# A two-helix minibinder against a DUF4065 domain

A single tyrosine on the target, a bacterial DUF4065 domain-containing protein, sits surrounded by side chains where this 63-residue binder turns from its first helix into its second. Every structure and effect on binding described here is a computed prediction, and none has been measured.

Target sequence: MKKEFDKKIFKEMILYVAERCADKPNFGSTHLNKILHYTDFFWYGHTGESLSGETYLCAKHGQVPKHFEEVRDELVREGFLAMVEKRCVDYVQKRPTVLKKIELTALSQEQREFIDTIIVWLVDHTAGYVSDQVAHEDLAWKYLNPGDEIPYETVFFRRKKNLSAGEIEAAQAFIEAYEEKLKERPLAAV

Starting binder: MSKKEFKKMAYKMYDAILKIIKKAKKNGYKLTDEDLEELKSYFKYGLINFAIFMLKKEKKKKK

A model of the two together, with the target as the first chain:
Amino acid sequence: MKKEFDKKIFKEMILYVAERCADKPNFGSTHLNKILHYTDFFWYGHTGESLSGETYLCAKHGQVPKHFEEVRDELVREGFLAMVEKRCVDYVQKRPTVLKKIELTALSQEQREFIDTIIVWLVDHTAGYVSDQVAHEDLAWKYLNPGDEIPYETVFFRRKKNLSAGEIEAAQAFIEAYEEKLKERPLAAV
Amino acid sequence: MSKKEFKKMAYKMYDAILKIIKKAKKNGYKLTDEDLEELKSYFKYGLINFAIFMLKKEKKKKK
Repeated sequence: MKKEFDKKIFKEMILYVAERCADKPNFGSTHLNKILHYTDFFWYGHTGESLSGETYLCAKHGQVPKHFEEVRDELVREGFLAMVEKRCVDYVQKRPTVLKKIELTALSQEQREFIDTIIVWLVDHTAGYVSDQVAHEDLAWKYLNPGDEIPYETVFFRRKKNLSAGEIEAAQAFIEAYEEKLKERPLAAV
Repeated sequence: MSKKEFKKMAYKMYDAILKIIKKAKKNGYKLTDEDLEELKSYFKYGLINFAIFMLKKEKKKKK
């Protein structure tokens, strides 16, 4: 059951992230796209629904929001956002910059706090690190072409390399109890 | 943790794997036995990650 795309929420996500990251030296378009992607996917993992209802597509440099360019261009035309070039050591960064504050009416406090956790995770890393983390561990990169839709359920397919043996054992015991029920009604072979 | 909730998500994860397989075939990708084993591994990861999420959610509710 797919949540319908909510352009107002998605616009507020872009503006909130860009404002919260205004003083972060590494922040650029790559970070914005990944923060939007992980927010929607991890919100789905947490709640069963995405935050914005956006569709994410496979691209050469990771996942991109289907409506990003359209919505970004609208925000620029409306005077809320600029894409400012900033020269860095090894590249030119396109930095989403908030020009005019708005009152956020579609994002709840809980949702903003959730976005903050994603920002804290990613914003101080380089654009290359953020891109490569997705490319190496995402099933979609191997089997999907640019332009193909990425199912939200793939949020669960990411391997967490820092899981403790105790967490794995507890999860496997839970799964074994469920797998007994699966044998009564087996899923089709993959 | 509700077995019904886990089963519902397990089906959604399985369906996502089928969608990926369908797209790969449409794109001309010939799935090997190695690819199928990898996809089964990703499905197992999905079950493990969701189970861990559900176990952590239950601990929060008890506090």

That tyrosine is the target's Tyr143. Nearby, target Phe156 and Phe157 meet both binder helices, while Phe174 and Tyr178 offer a further aromatic surface. All mutations are in the binder, and each mutant is compared with the working design, the best so far.

## Along the target's loops and C-terminal helix

For Tyr11Asp with Tyr45Trp, the predicted verdict is a gain. In helix 1, Tyr11 only grazes target Arg185, whereas the aspartate hydrogen-bonds to target Tyr178 and forms a salt bridge with Lys181. In helix 2, the larger indole keeps the tyrosine's contact with target Arg159 and extends over Lys160 and Leu163. Either the charge pairing or the broader packing could be responsible, and both mutations are carried forward.

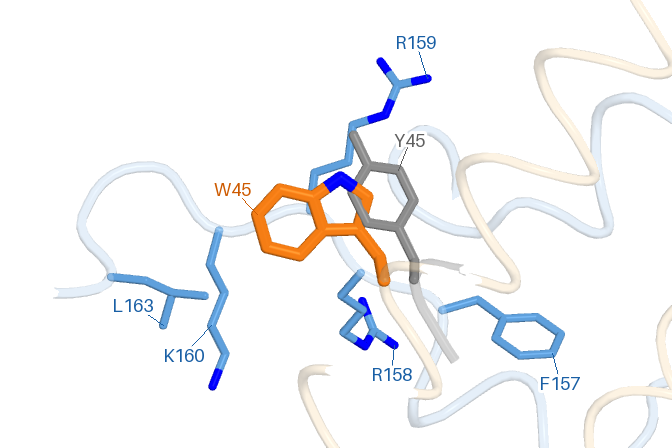
Tyr45Trp beside target Arg159, Lys160 and Leu163, with the old side chain gray, the new one orange and target residues blue. Only one of the repeated predictions is pictured each time, with dashes for its possible hydrogen bonds; the text follows the consensus of the predictions, so the two can differ.

Leu18Met with Lys19Tyr improves predicted affinity. Position 18 shifts from target Val190 to Leu187. Position 19 trades a salt bridge with target Glu149 for a hydrogen bond to its backbone and packing against Glu149 and Pro151; aromatic rings often sit well on proline. Binder Asp11 also pairs with target Arg185. Both mutations join the working design.

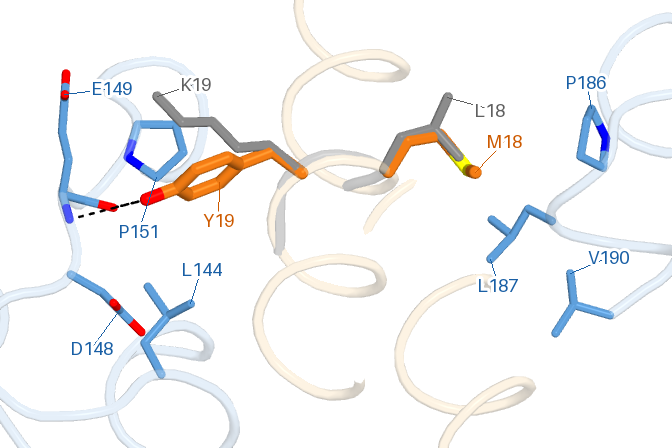
Leu18Met and Lys19Tyr near target Glu149, Pro151, Leu187 and Val190.

With Lys7Phe and Lys23Gln, the complex should be about as stable as before. Phe7 removes a like charge near target Lys181 and packs on it, Ala177 and Tyr178. Gln23 reduces the salt bridge with target Asp148 to a hydrogen bond. The effects may cancel, and the working design stands.

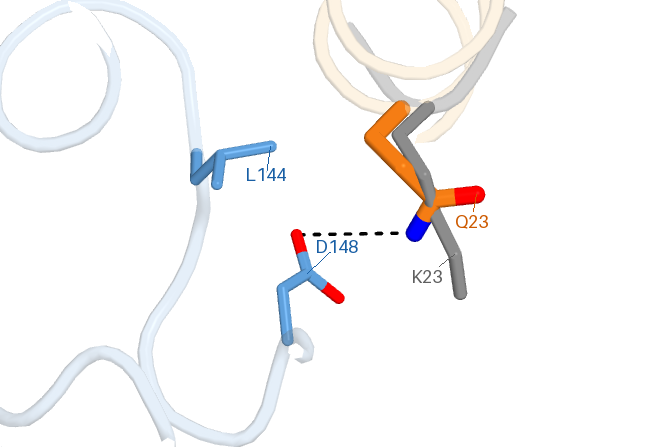
Lys23Gln beside target Leu144 and Asp148.

Ile21Glu with Leu55Asp gives a binder predicted to be about as tight, so neither is kept. Glu21 loses the isoleucine's packing on target Leu187, and Asp55 keeps target Ala170 but loses Phe174. That both tolerate an acid suggests they are peripheral.

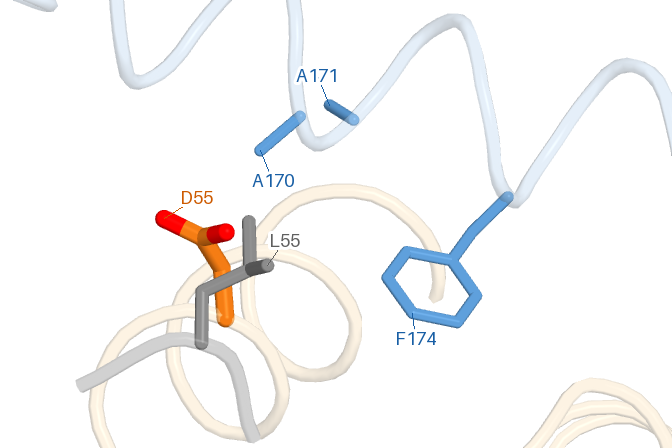
Leu55Asp near target Ala170, Ala171 and Phe174.

## Helix 1 and the turn

The Met9Val and Leu31Trp pair hurts modelled binding and is dropped. Methionine spans target Tyr44 and Phe156, while the shorter valine reaches only Phe156. Trp31, in the turn, packs on target Tyr143 as leucine does. Lost reach is a plausible cause, though bulk in the turn could also matter.

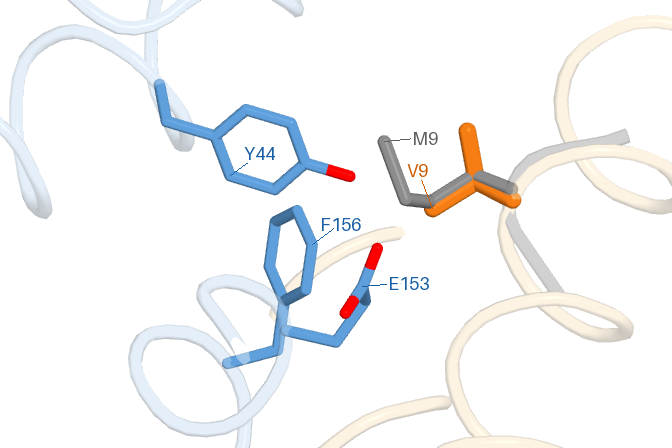
Met9Val near target Tyr44, Glu153 and Phe156.

For Lys12Phe with Leu31His, the computed verdict is a loss. Phe12 still touches target Glu153 and adds Met1, but removes a positive charge beside that acid. His31 stays on target Tyr143. Both rings tried at position 31 appear in weaker mutants, so leucine may fit best, although neither is tested alone. The working design is unchanged.

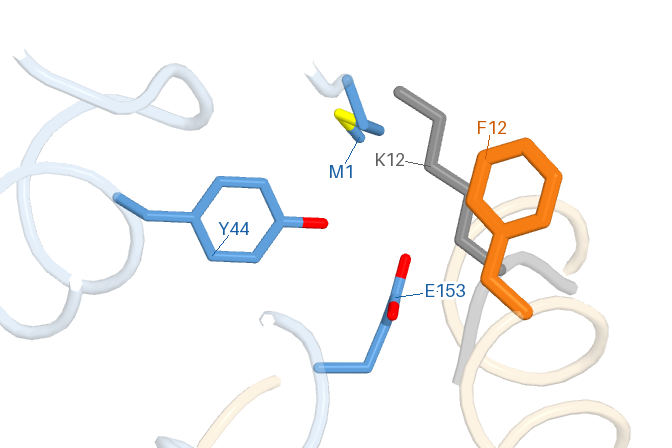
Lys12Phe near target Met1, Tyr44 and Glu153.

## The target's tail and central loop

Tyr14Phe with Ile52Leu leaves predicted affinity essentially as it is, and is not adopted. Phe14 retains target Arg185 and Leu187 and adds Tyr178 and Leu182, so the hydroxyl seems dispensable. Leu52 keeps target Leu163 and adds Glu167, while binder Asp11 loses its salt bridge with Arg185.

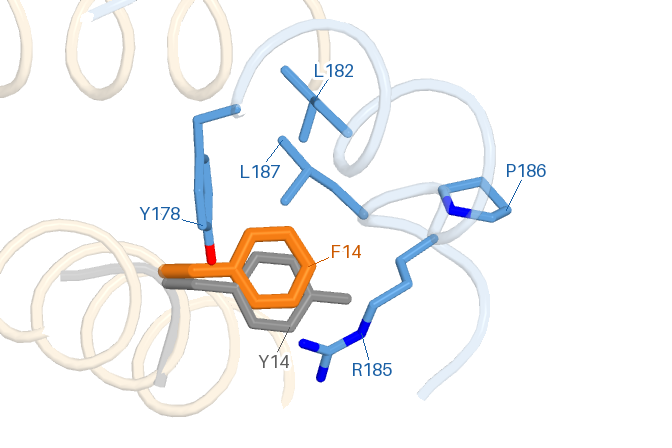
Tyr14Phe among target Tyr178, Leu182, Arg185 and Leu187.

Given Tyr42Lys and Phe53His, the complex is expected to be similarly stable. Lys42 loses target Arg159 but still packs on Leu139 and Phe157, presumably substituting its methylenes for the ring. His53 stays against target His46 and adds a hydrogen bond to its backbone. Neither is carried forward.

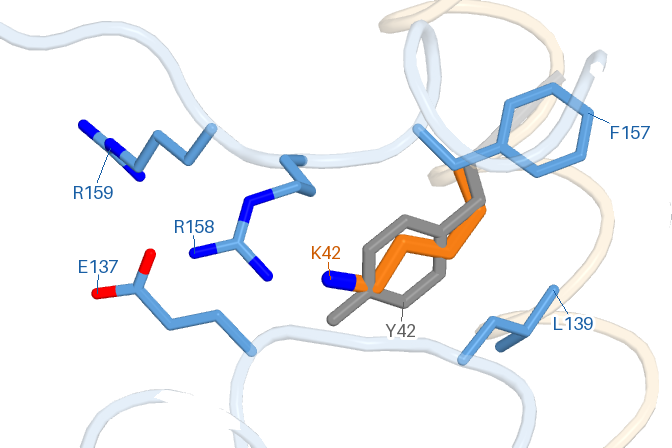
Tyr42Lys near target Leu139, Phe157 and Arg159.

The Tyr29Ile and Tyr42Leu mutant is modelled as binding about as tightly, and is set aside. Ile29 takes over the packing on target Tyr143, and Leu42, like the lysine, holds target Leu139 and Phe157 without Arg159. Apparently neither position needs to be aromatic.

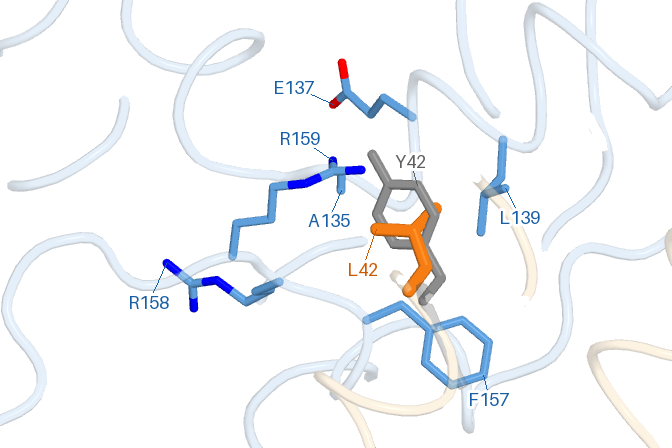
Tyr42Leu near target Leu139, Phe157 and Arg159.

The Lys8Glu and Tyr14Leu change is neutral in the prediction, so the working design stays. Position 8 has no persistent target contact with either charge. Leu14 keeps target Arg185 and exchanges Leu187 for Leu182, suggesting that nonpolar bulk is enough here.

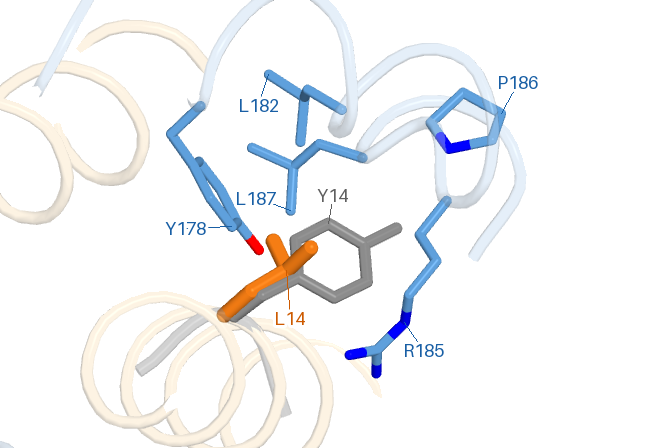
Tyr14Leu among target Leu182, Arg185 and Leu187.

For Tyr42Glu with Asn49Ile, the predicted verdict is a loss, and both are discarded. Glu42 keeps target Leu139 and gains a salt bridge with Lys161, but leaves Arg159 and also Phe157, which lysine and leucine retain. Ile49 packs on target Lys161 instead of Lys160 and cannot make the asparagine's hydrogen bonds to the backbone of Phe156 and Arg158. Losing that polar anchor may be costly, but its share cannot be separated from the glutamate's.

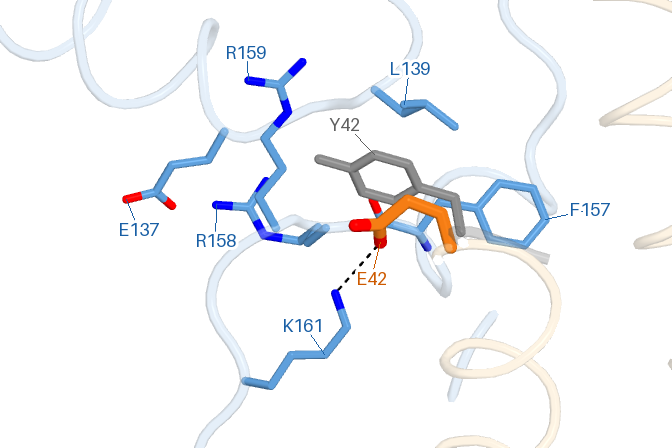
Tyr42Glu near target Leu139, Phe157, Arg159 and Lys161.

## The charged and aromatic face of the target

Asp11Asn with Lys12Ala weakens predicted affinity and is not kept. Asn11 has only a hydrogen bond to target Arg185 in place of the salt bridge, and loses its hydrogen bond to Tyr178. Ala12 still touches target Glu153 but, like the phenylalanine earlier, offers no positive charge. Poorer electrostatic matching at either position could explain the result.

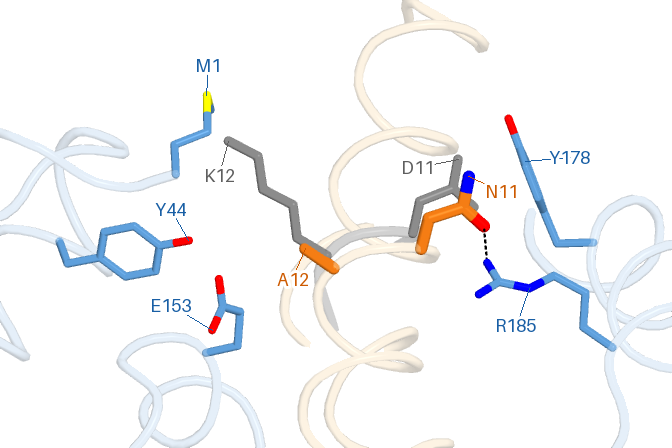
Asp11Asn and Lys12Ala near target Glu153, Tyr178 and Arg185.

With Phe6Leu and Ala16Val, the complex should be less stable, and both are dropped. Leu6 keeps target Phe174 but loses Ile175. Val16 adds target Glu153 to the alanine's Pro151 and Phe157, yet binder Met9 comes away from Tyr44 and Phe156. The branched side chain may be propping helix 1 off the surface.

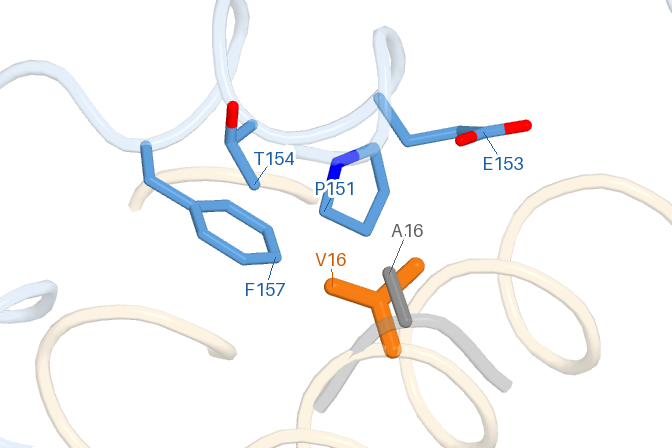
Ala16Val against target Pro151, Glu153 and Phe157.

Tyr14Lys with Lys44Asn gives a binder predicted to be looser, and the working design stands. Binder position 44 has no lasting target contact before or after. Lys14 leaves target Arg185 and only brushes Leu187, and the Asp11 salt bridge disappears. Since phenylalanine and leucine are tolerated here, lost packing and a positive charge near the arginine are the likelier causes.

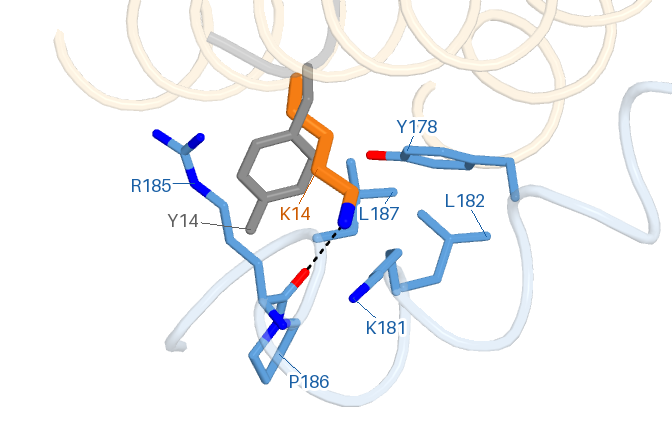
Tyr14Lys near target Lys181, Arg185 and Leu187.

The Lys3Glu and Met54Leu change makes little difference to computed binding and is not adopted. Position 3 only skims target Phe174 with either charge. Leu54 gives up the methionine's contact with that ring, which therefore seems expendable.

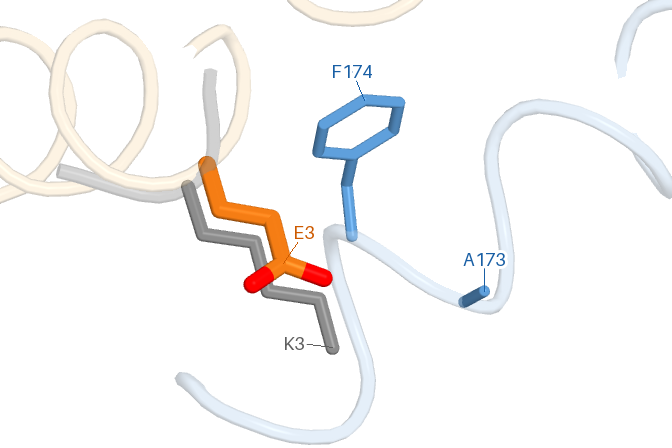
Lys3Glu near target Ala173 and Phe174.

For Ala16Met with Met18Gly, the predicted verdict is a large loss, and both are discarded. Met16 keeps target Pro151 but trades Phe157 for Glu153, and binder Met9 again loses Tyr44, consistent with crowding at position 16. Gly18 abandons target Leu187 and merely grazes Val190. Glycine also tends to destabilize helices, so either mutation could contribute.

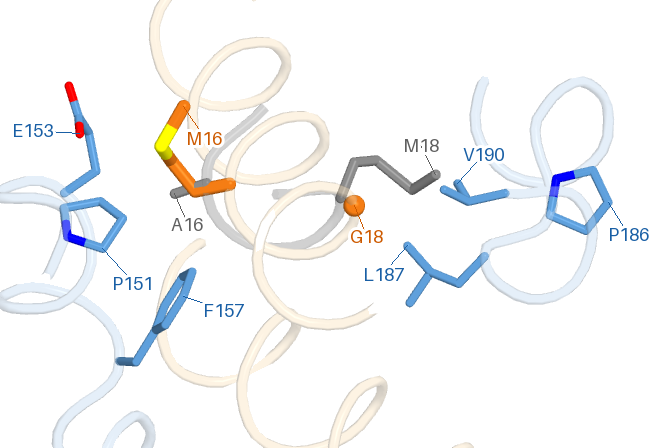
Ala16Met and Met18Gly near target Pro151, Phe157, Leu187 and Val190.

Asp35Phe with Phe43Trp lowers predicted affinity and is not kept. Phe35 still packs on target Tyr143 but cannot make the aspartate's hydrogen bond to it. Trp43 contacts target Tyr178 and Leu182 just as phenylalanine does. The missing hydrogen bond is a reasonable suspect, though the larger ring may also fit less well.

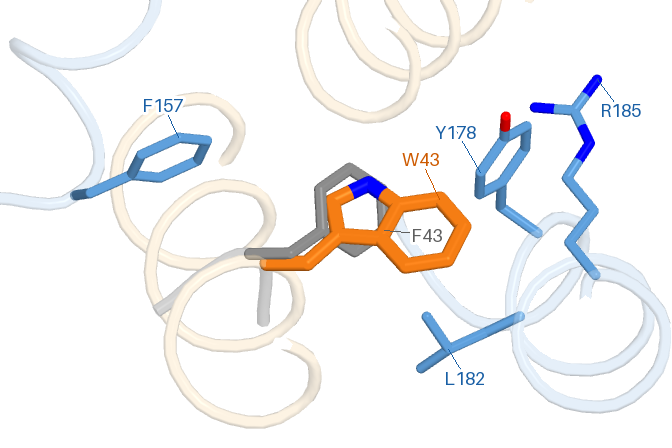
Phe43Trp near target Tyr178 and Leu182.

## The whole interface

The best design carries Tyr11Asp, Leu18Met, Lys19Tyr and Tyr45Trp. It is predicted to bind far better than the starting design, with a confidently modelled interface.

Final binder: MSKKEFKKMADKMYDAIMYIIKKAKKNGYKLTDEDLEELKSYFKWGLINFAIFMLKKEKKKKK

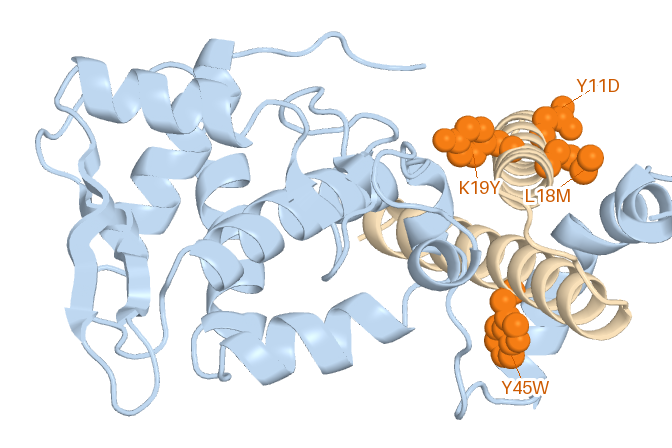
The final complex, with the target pale blue, the binder pale orange and side chains that differ from the start as orange spheres.

Mutations come in pairs throughout, so preferences at single positions remain inferences. The predictions favor a nonpolar core, with binder Phe6, Met9, Met13 and Phe43 covering the target's aromatics and Leu31 and Leu39 against Tyr143. Around it they favor tryptophan at 45 along the target's Arg159 loop, tyrosine at 19 on Pro151, and methionine at 18 on Leu187. Position 14 suits a sizeable hydrophobic side chain, and 42 one that packs on target Phe157.

The favored polar residues each have a partner on the target: Asp11 with Tyr178 and Arg185, Lys12 beside Glu153, Asp35 with Tyr143, and Asn49 with the backbone of Phe156 and Arg158. Binder positions 3, 8, 21 and 55 appear to tolerate acids. The predictions argue against removing those polar partnerships, shortening 6 or 9, and placing rings at 31, lysine at 14 or glutamate at 42. Their strongest warning is against enlarging Ala16 while putting glycine at 18.